# Designing a minibinder against a Bifidobacterium metallo-endopeptidase

Our target was an ImmA/IrrE family metallo-endopeptidase from Bifidobacterium, or possibly one domain of it.

Target sequence: MTYGQMRGYAASLGVDVCSDNLPDDKQGMYVRSLNLIVIERDTTYRVKRCALAHELVHWEYRDAMCGGVAGMKGERRARLLAASLLVSSAEYAGAEELYDGERLCMASELDVTVQVLDDYRELVLPRFMVV

The site combined a helix near the N terminus, a short strand, and nearby loops leading into another helix. We began with a 90-residue minibinder that faced it with helices 2 and 4.

Starting binder: MREVLDKLRRGARSRRELQELHKEYQRAVDDFVEAVERGELRGPEAAETYRLVLEALEELEREARRFGFRDLRDAVHAAQYAVEAYRRKQ

Predicted starting complex, target first:
């Protein structure tokens, strides 16, 4: 699913998405009171794709912007589910075979950020291996 | 988008200027898509800007070859983004 396809998907779900400059090097933001996702305007489409997937998880769970333990749990869930949305196990296995586990090449092949690839490895893969 | 296309056709004077035109292209695409999505750009005006997006990509590719600039993936993604938005609303 490309960034543009994902914006179309978001529209079908009834959540508004816009592009603007965000503070503090943020790449995306979900504003619950406005039913709005804001994606950083001055980034690559790979980063936009990953940011939108992340914020759609916050929309799905109606996460408020808050700190502390609740904020950290919501953020960890968003990282987990966004990585699962963006990377299939078949795609991951294929990329790993092609590039022998090299992170930068794999992230490029999967069209995700290195952070999303790392999230997949840390949060998604263990669920396959132990369950 | 016409301004970006005109600059590309005149030719970038440096690698730095080409990188800035690349960013201008992406920003012009964002503006086009959001205008189309909001219904602010429709019909013949939308069709004209859509053509300019595609022409500007071709010119950007030509300029990139001239400077040995190899990474056009983000420009191609920008054009695809415009294509998807235009087709969805037209």
């Amino acid at each position: 699913m490309t960034y543009g396809q994902m914006r179309g998907y978001a529209a079908s779900l009834g959540v508004d998405v816009c592009s603007d400059n965000l503070p503090d090097d943020k790449q995306g933001m979900y504003v619950r009171s406005l039913n709005l996702i804001v994606i950083e305007r001055d980034t690559t489409y790979r980063v936009k794709r990953c940011a939108l997937a992340h914020e759609l998880v916050h929309w799905e769970y109606r996460d408020a912007m808050c700190g502390g333990v609740a904020g950290m749990k919501g953020e960890r869930r968003a990282r987990l589910l966004a990585a699962s949305l963006l990377v299939s196990s078949a795609e991951y296995a294929g990329a790993e075979e092609l590039y022998d586990g090299e992170r930068l090449c794999m992230a490029s092949e999967l069209d995700v950020t290195v952070q999303v690839l790392d999230d997949y490895r840390e949060l998604v893969l263990p669920r396959f291996m132990v369950v | 988008m016409r301004e970006v296309l005109d600059k590309l056709r005149r030719g970038a004077r440096s690698r730095r200027e080409l990188q800035e035109l690349h960013k201008e292209y992406q920003r012009a695409v964002d503006d086009f898509v959001e205008a189309v999505e909001r219904g602010e750009l429709r019909g013949p005006e939308a069709a004209e800007t859509y053509r300019l997006v595609l022409e500007a990509l071709e010119e950007l590719e030509r300029e990139a070859r001239r400077f040995g600039f190899r990474d056009l993936r983000d420009a191609v993604h920008a054009a695809q983004y415009a294509v998807e938005a235009y087709r969805r609303k037209q």

Nothing here was measured in the laboratory: every structure and binding effect was a computational prediction. Each mutant carried binder replacements and was compared with the incumbent, the best design up to that point.

## E84Q/R88L

We start on helix 4. E84 hydrogen-bonded to the target's T2 and Q5 backbone and lay against G4, while R88 rested on the target's G8. With E84Q/R88L, the modelled interface deteriorated. No reliable binding pose emerged, perhaps because neutral glutamine suited the start of the target helix less well than an acid.

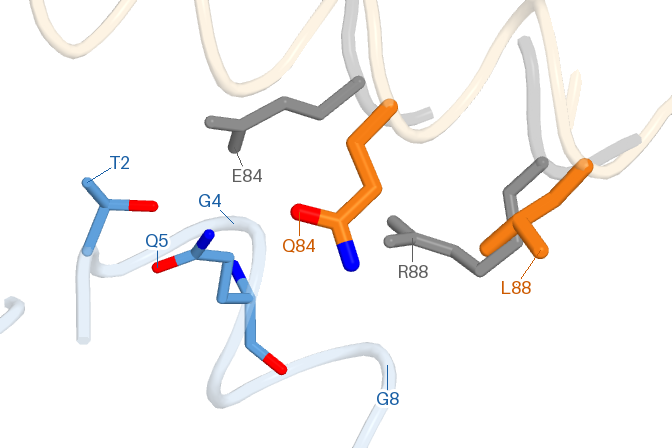
E84Q/R88L near the target's T2, G4, Q5 and G8, with old side chains gray, new ones orange and target residues blue. Each close-up shows one of several predicted models, with close polar atoms joined by dashes; a bond that most other predictions lack is treated as absent in the text.

## D74Y/R88K

D74 sat against the target's T44 and Y45, hydrogen-bonding to the Y45 backbone; R88 touched G8. This mutant came out behind in the prediction, its placement uncertain. Lysine preserved the charge at 88, so suspicion fell on fitting a bulky tyrosine so near the target backbone.

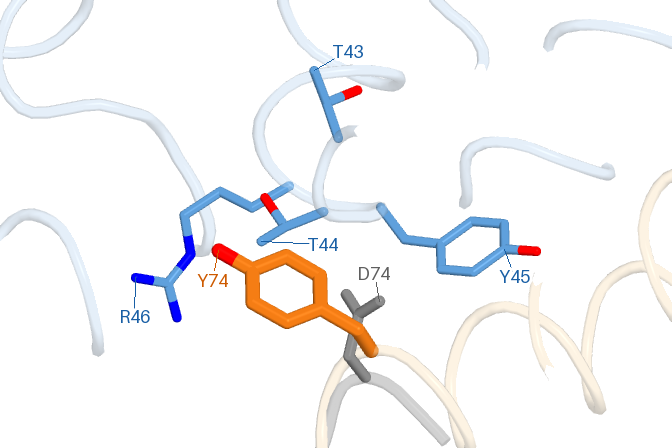
D74Y, laid onto the incumbent's pose, beside target residues T43 to R46.

## H77F/R88N

H77 leaned on the target's Y45, and R88 on its G8. Replacing both was computed to be unfavorable. The model could not settle on a pose, and either the lost polarity of histidine or the shorter reach of asparagine might have been responsible.

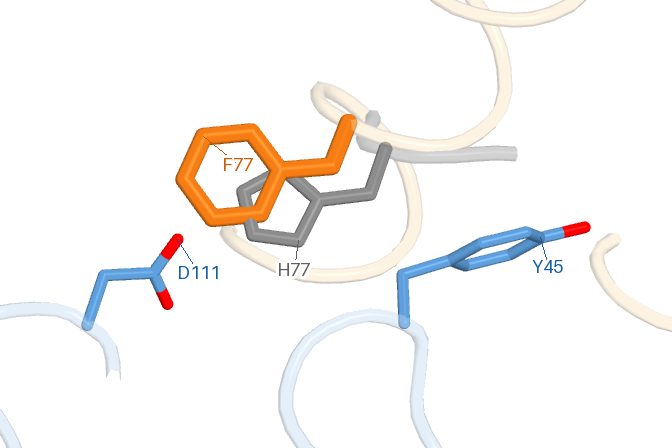
H77F with the target's Y45 and D111.

## E84K/R88M

Here again were the residues that met the target's T2, G4, Q5 and G8. Computed binding went down, and no dependable contacts could be read. Helix N termini generally favor nearby negative charge, so lysine at 84 may have been a poor match.

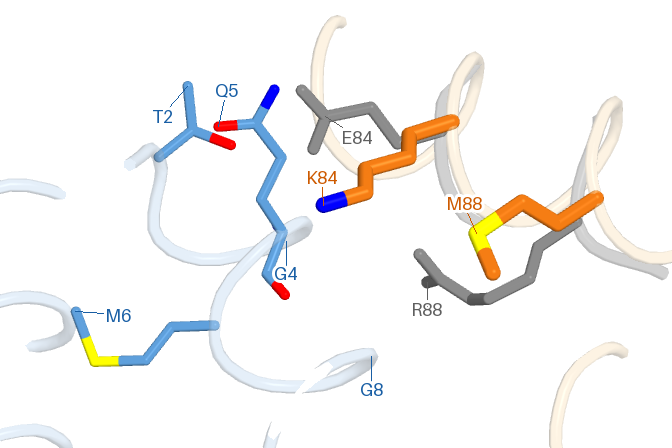
E84K/R88M, laid onto the incumbent's pose, near the target's T2, G4, Q5 and G8.

## E34D/E37R

Now to helix 2, where E34 and E37 both formed salt bridges with the target's R7, and E34 also hydrogen-bonded to S19. The mutant was expected to be a weaker binder. Its pose was unresolved, but placing a positive charge opposite R7 was a plausible cause.

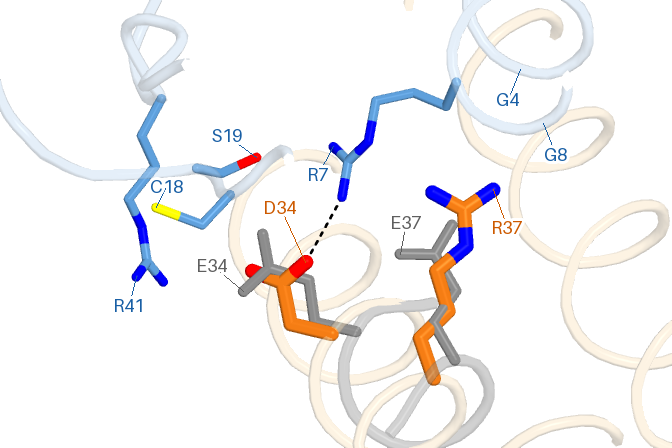
E34D/E37R with the target's R7, C18, S19 and R41.

## E37D/E84F

E37 paired with the target's R7, while E84 bonded to its T2 and Q5. The prediction put this mutant behind, without a trustworthy pose. Aspartate kept the charge but may have lacked the reach, and phenylalanine could not make glutamate's hydrogen bonds.

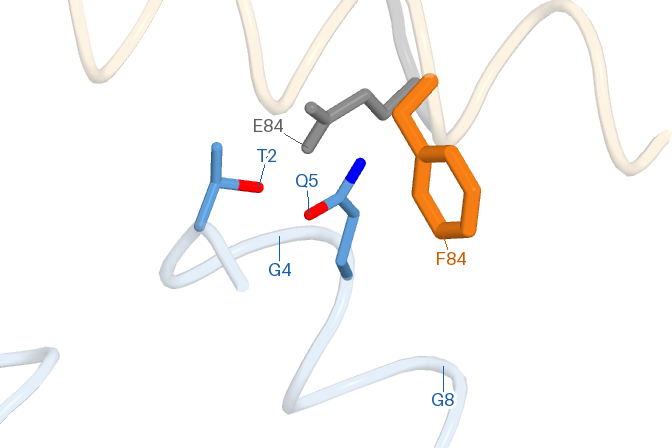
E84F, laid onto the incumbent's pose, near the target's T2, G4, Q5 and G8.

## E84P/R88D

These replacements again concerned the binder's contacts with the target from T2 to G8. They were computed to be unfavorable and left the docking uncertain. Proline may have distorted helix 4, besides removing the acid at 84.

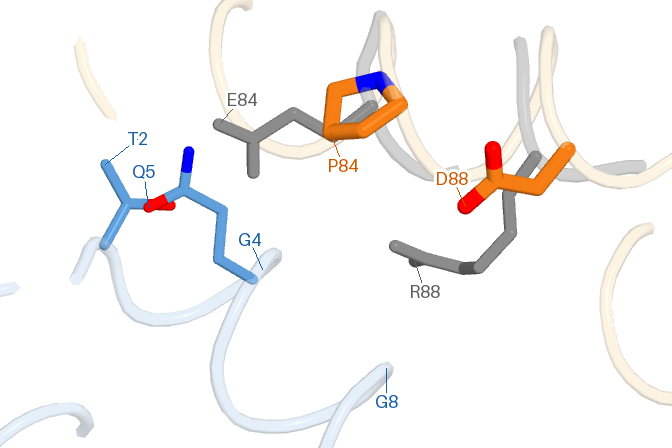
E84P/R88D, laid onto the incumbent's pose, near the target's T2, G4, Q5 and G8.

## D74F/E84K

D74 hydrogen-bonded to the backbone of the target's Y45, and E84 to that of Q5. The modelled interface deteriorated. No convincing pose remained, possibly because neither new side chain could accept those bonds.

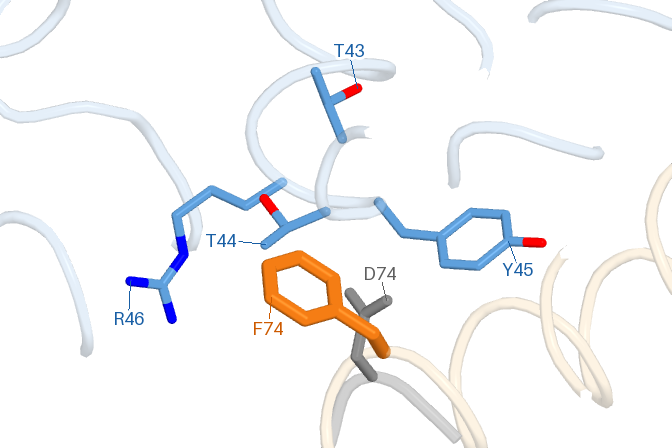
D74F, laid onto the incumbent's pose, beside target residues T43 to R46.

## E34F/F69V

E34 engaged the target's R7 and S19, whereas F69, in a binder loop, had no lasting target contact. This mutant came out ahead in the prediction and became the incumbent.

F34 only grazed the target's S19 and R41, and V69 made no stable contact. Elsewhere, binder D71 gained a salt bridge to R46 and a hydrogen bond to S108. Binder Q26 switched its backbone partner from T43 to Y45, D30 lost its bond to Y45, and D74 left T44. The benefit may have come from this rearrangement; the replaced residues' own contacts did not explain it.

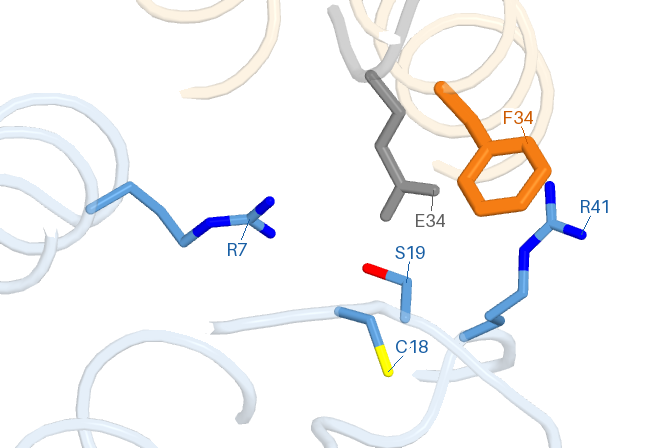
E34F with the target's R7, C18, S19 and R41.

## E37R/Y81E

E37 still paired with the target's R7. Y81 hydrogen-bonded to that arginine too, and packed against Y3, G4, R7 and Y45. Computed binding went down sharply, with no credible pose. Removing a broad aromatic contact while setting arginine against arginine probably cost too much.

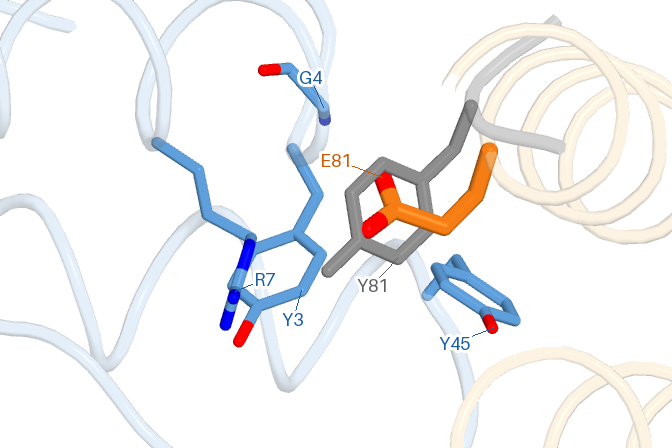
Y81E with the target's Y3, G4, R7 and Y45.

## V29L/A78Y

V29 just brushed the target's Y45, and A78 packed against it. The modelled interface improved, and both replacements were carried forward.

L29 still only brushed Y45, but the pose shifted. Y78 took over Y81's role, covering the target's Y3, G4, R7 and Y45 and hydrogen-bonding to R7, while Y81 now lay on R7 and G8. Binder H77 reached T2 and Q5, and Q26 returned to T43, although the binder's D30 and D71 lost salt bridges to R41 and R46. The added ring seemed the likelier contributor, since glycine leaves a helix surface open to a large flat side chain.

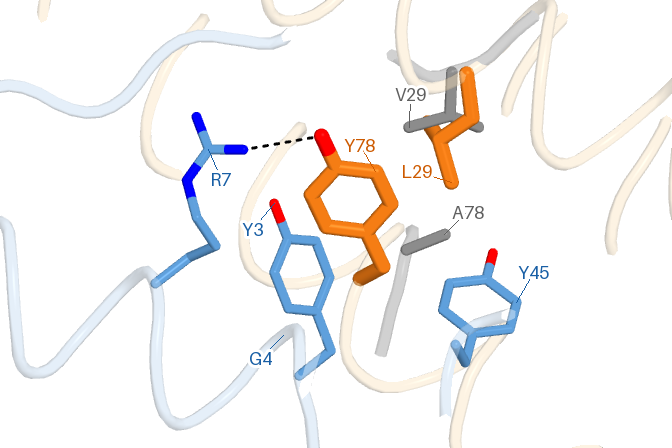
V29L/A78Y, with the old binder laid onto the new pose, near the target's Y3, G4, R7 and Y45.

## D30S/Y81F

In the new incumbent, D30 hydrogen-bonded to the target's S19, and Y81 covered R7 and G8. This mutant was expected to be a much weaker binder and could not be placed reliably. Y81's hydroxyl had no hydrogen bond to the target to lose, so removing the acid near the target's R41 may have mattered more.

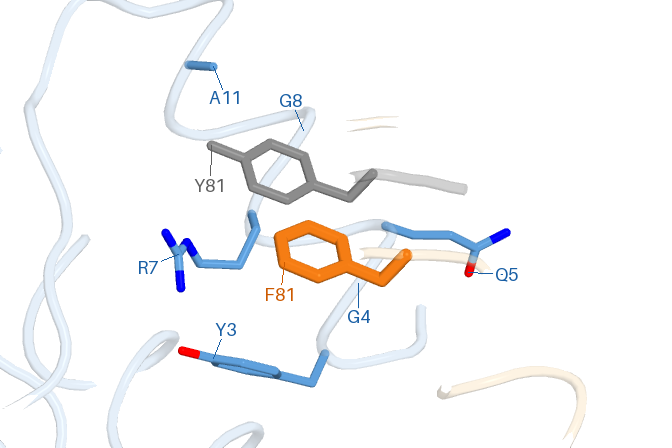
Y81F, laid onto the incumbent's pose, near the target's G4, R7, G8 and A11.

## Q26D/Y81W

Q26 bonded to the target's T43 backbone and rested on Y45; Y81 lay over R7 and G8. Computed binding went up, making this mutant the incumbent.

D26 both touched Y45 and hydrogen-bonded to it, and W81 covered G4 and R7. Binder D30 traded S19 for a salt bridge with R41, F34 settled against R41, and E37 reached C18. The broader ring and shorter acid may have seated both helices better, though their contributions could not be separated.

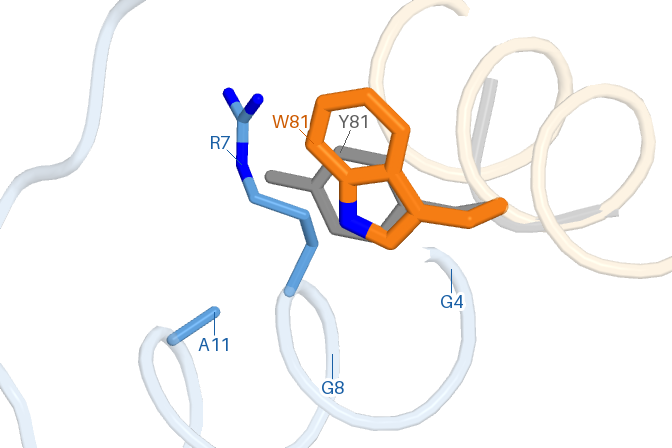
Y81W with the target's G4, R7, G8 and A11.

## L57F/H77L

L57, in helix 3, had no persistent target contact. H77 hydrogen-bonded to the target's T2 and packed against T2 and Q5. The mutant fell far behind in the prediction, its pose undetermined. Leucine could not supply that hydrogen bond, and phenylalanine might also have disturbed the binder's own packing.

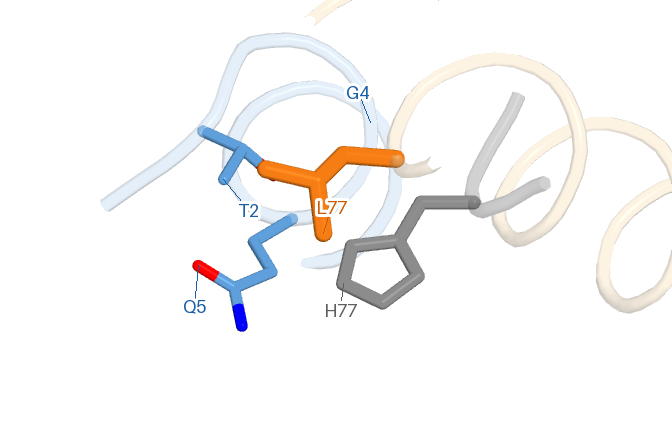
H77L with the target's T2, G4 and Q5.

## F34S/A75L

F34 lay against the target's R41, while A75 scarcely reached Y45. The modelled interface deteriorated badly, and no clear pose was found. Serine offered little surface for the arginine to lie on, and leucine may have crowded its neighbors.

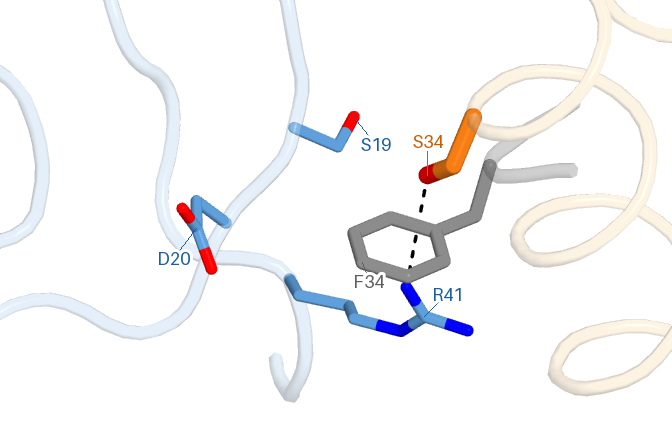
F34S with the target's S19, D20 and R41.

## E37Q/R73A

E37 formed a salt bridge with the target's R7, touched C18 and bonded to the S19 backbone. R73 made only glancing contact with the target's T2. The pair was computed to be strongly unfavorable and gave no reliable pose. Glutamine kept the size but not the charge, pointing to the salt bridge, although R73A could have contributed.

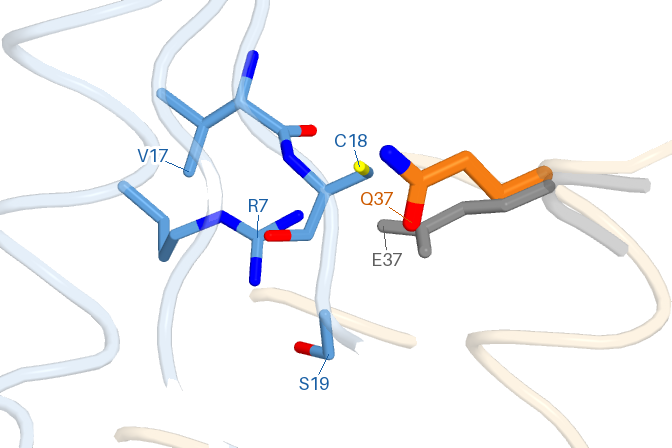
E37Q, laid onto the incumbent's pose, near the target's R7, V17, C18 and S19.

## What this target wants

The best design was Q26D/V29L/E34F/F69V/A78Y/Y81W. It came out far ahead of the start in the prediction, with a confidently modelled interface.

Final binder: MREVLDKLRRGARSRRELQELHKEYDRALDDFVFAVERGELRGPEAAETYRLVLEALEELEREARRFGVRDLRDAVHYAQWAVEAYRRKQ

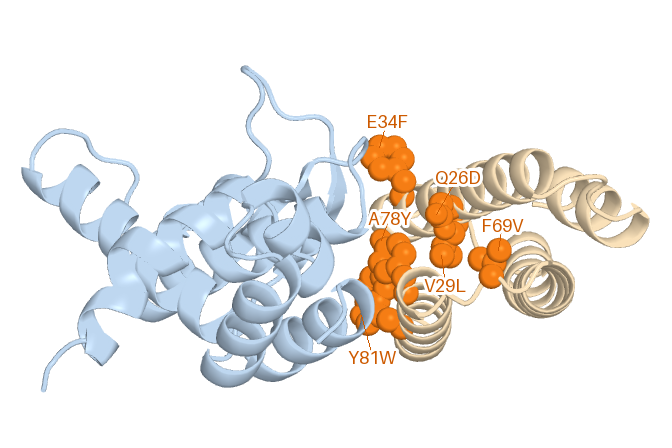
The final complex, with the target pale blue, the binder pale orange and side chains that differ from the start as orange spheres.

On helix 4, the predictions favored large aromatics over the target's glycine-bearing helix: Y78 against Y3, G4 and Y45 with a hydrogen bond to R7, and W81 across G4 and R7. Beside them, a polar histidine at 77 bonded to the target's T2.

On helix 2, they favored complementary charges, with E37 facing the target's R7, D30 and D31 facing R41, and R27 facing D42. Binder D26 hydrogen-bonded to Y45, and F34 gave R41 a flat surface.

They argued against shortening, neutralizing or reversing the acid at 37, putting serine at 30 or 34, placing aromatics at 74, or making 77 hydrophobic. Early changes at 84 and 88 also fared poorly in the models, although neither position held a steady contact in the final complex. Because replacements always came in pairs, each of these preferences remained an inference.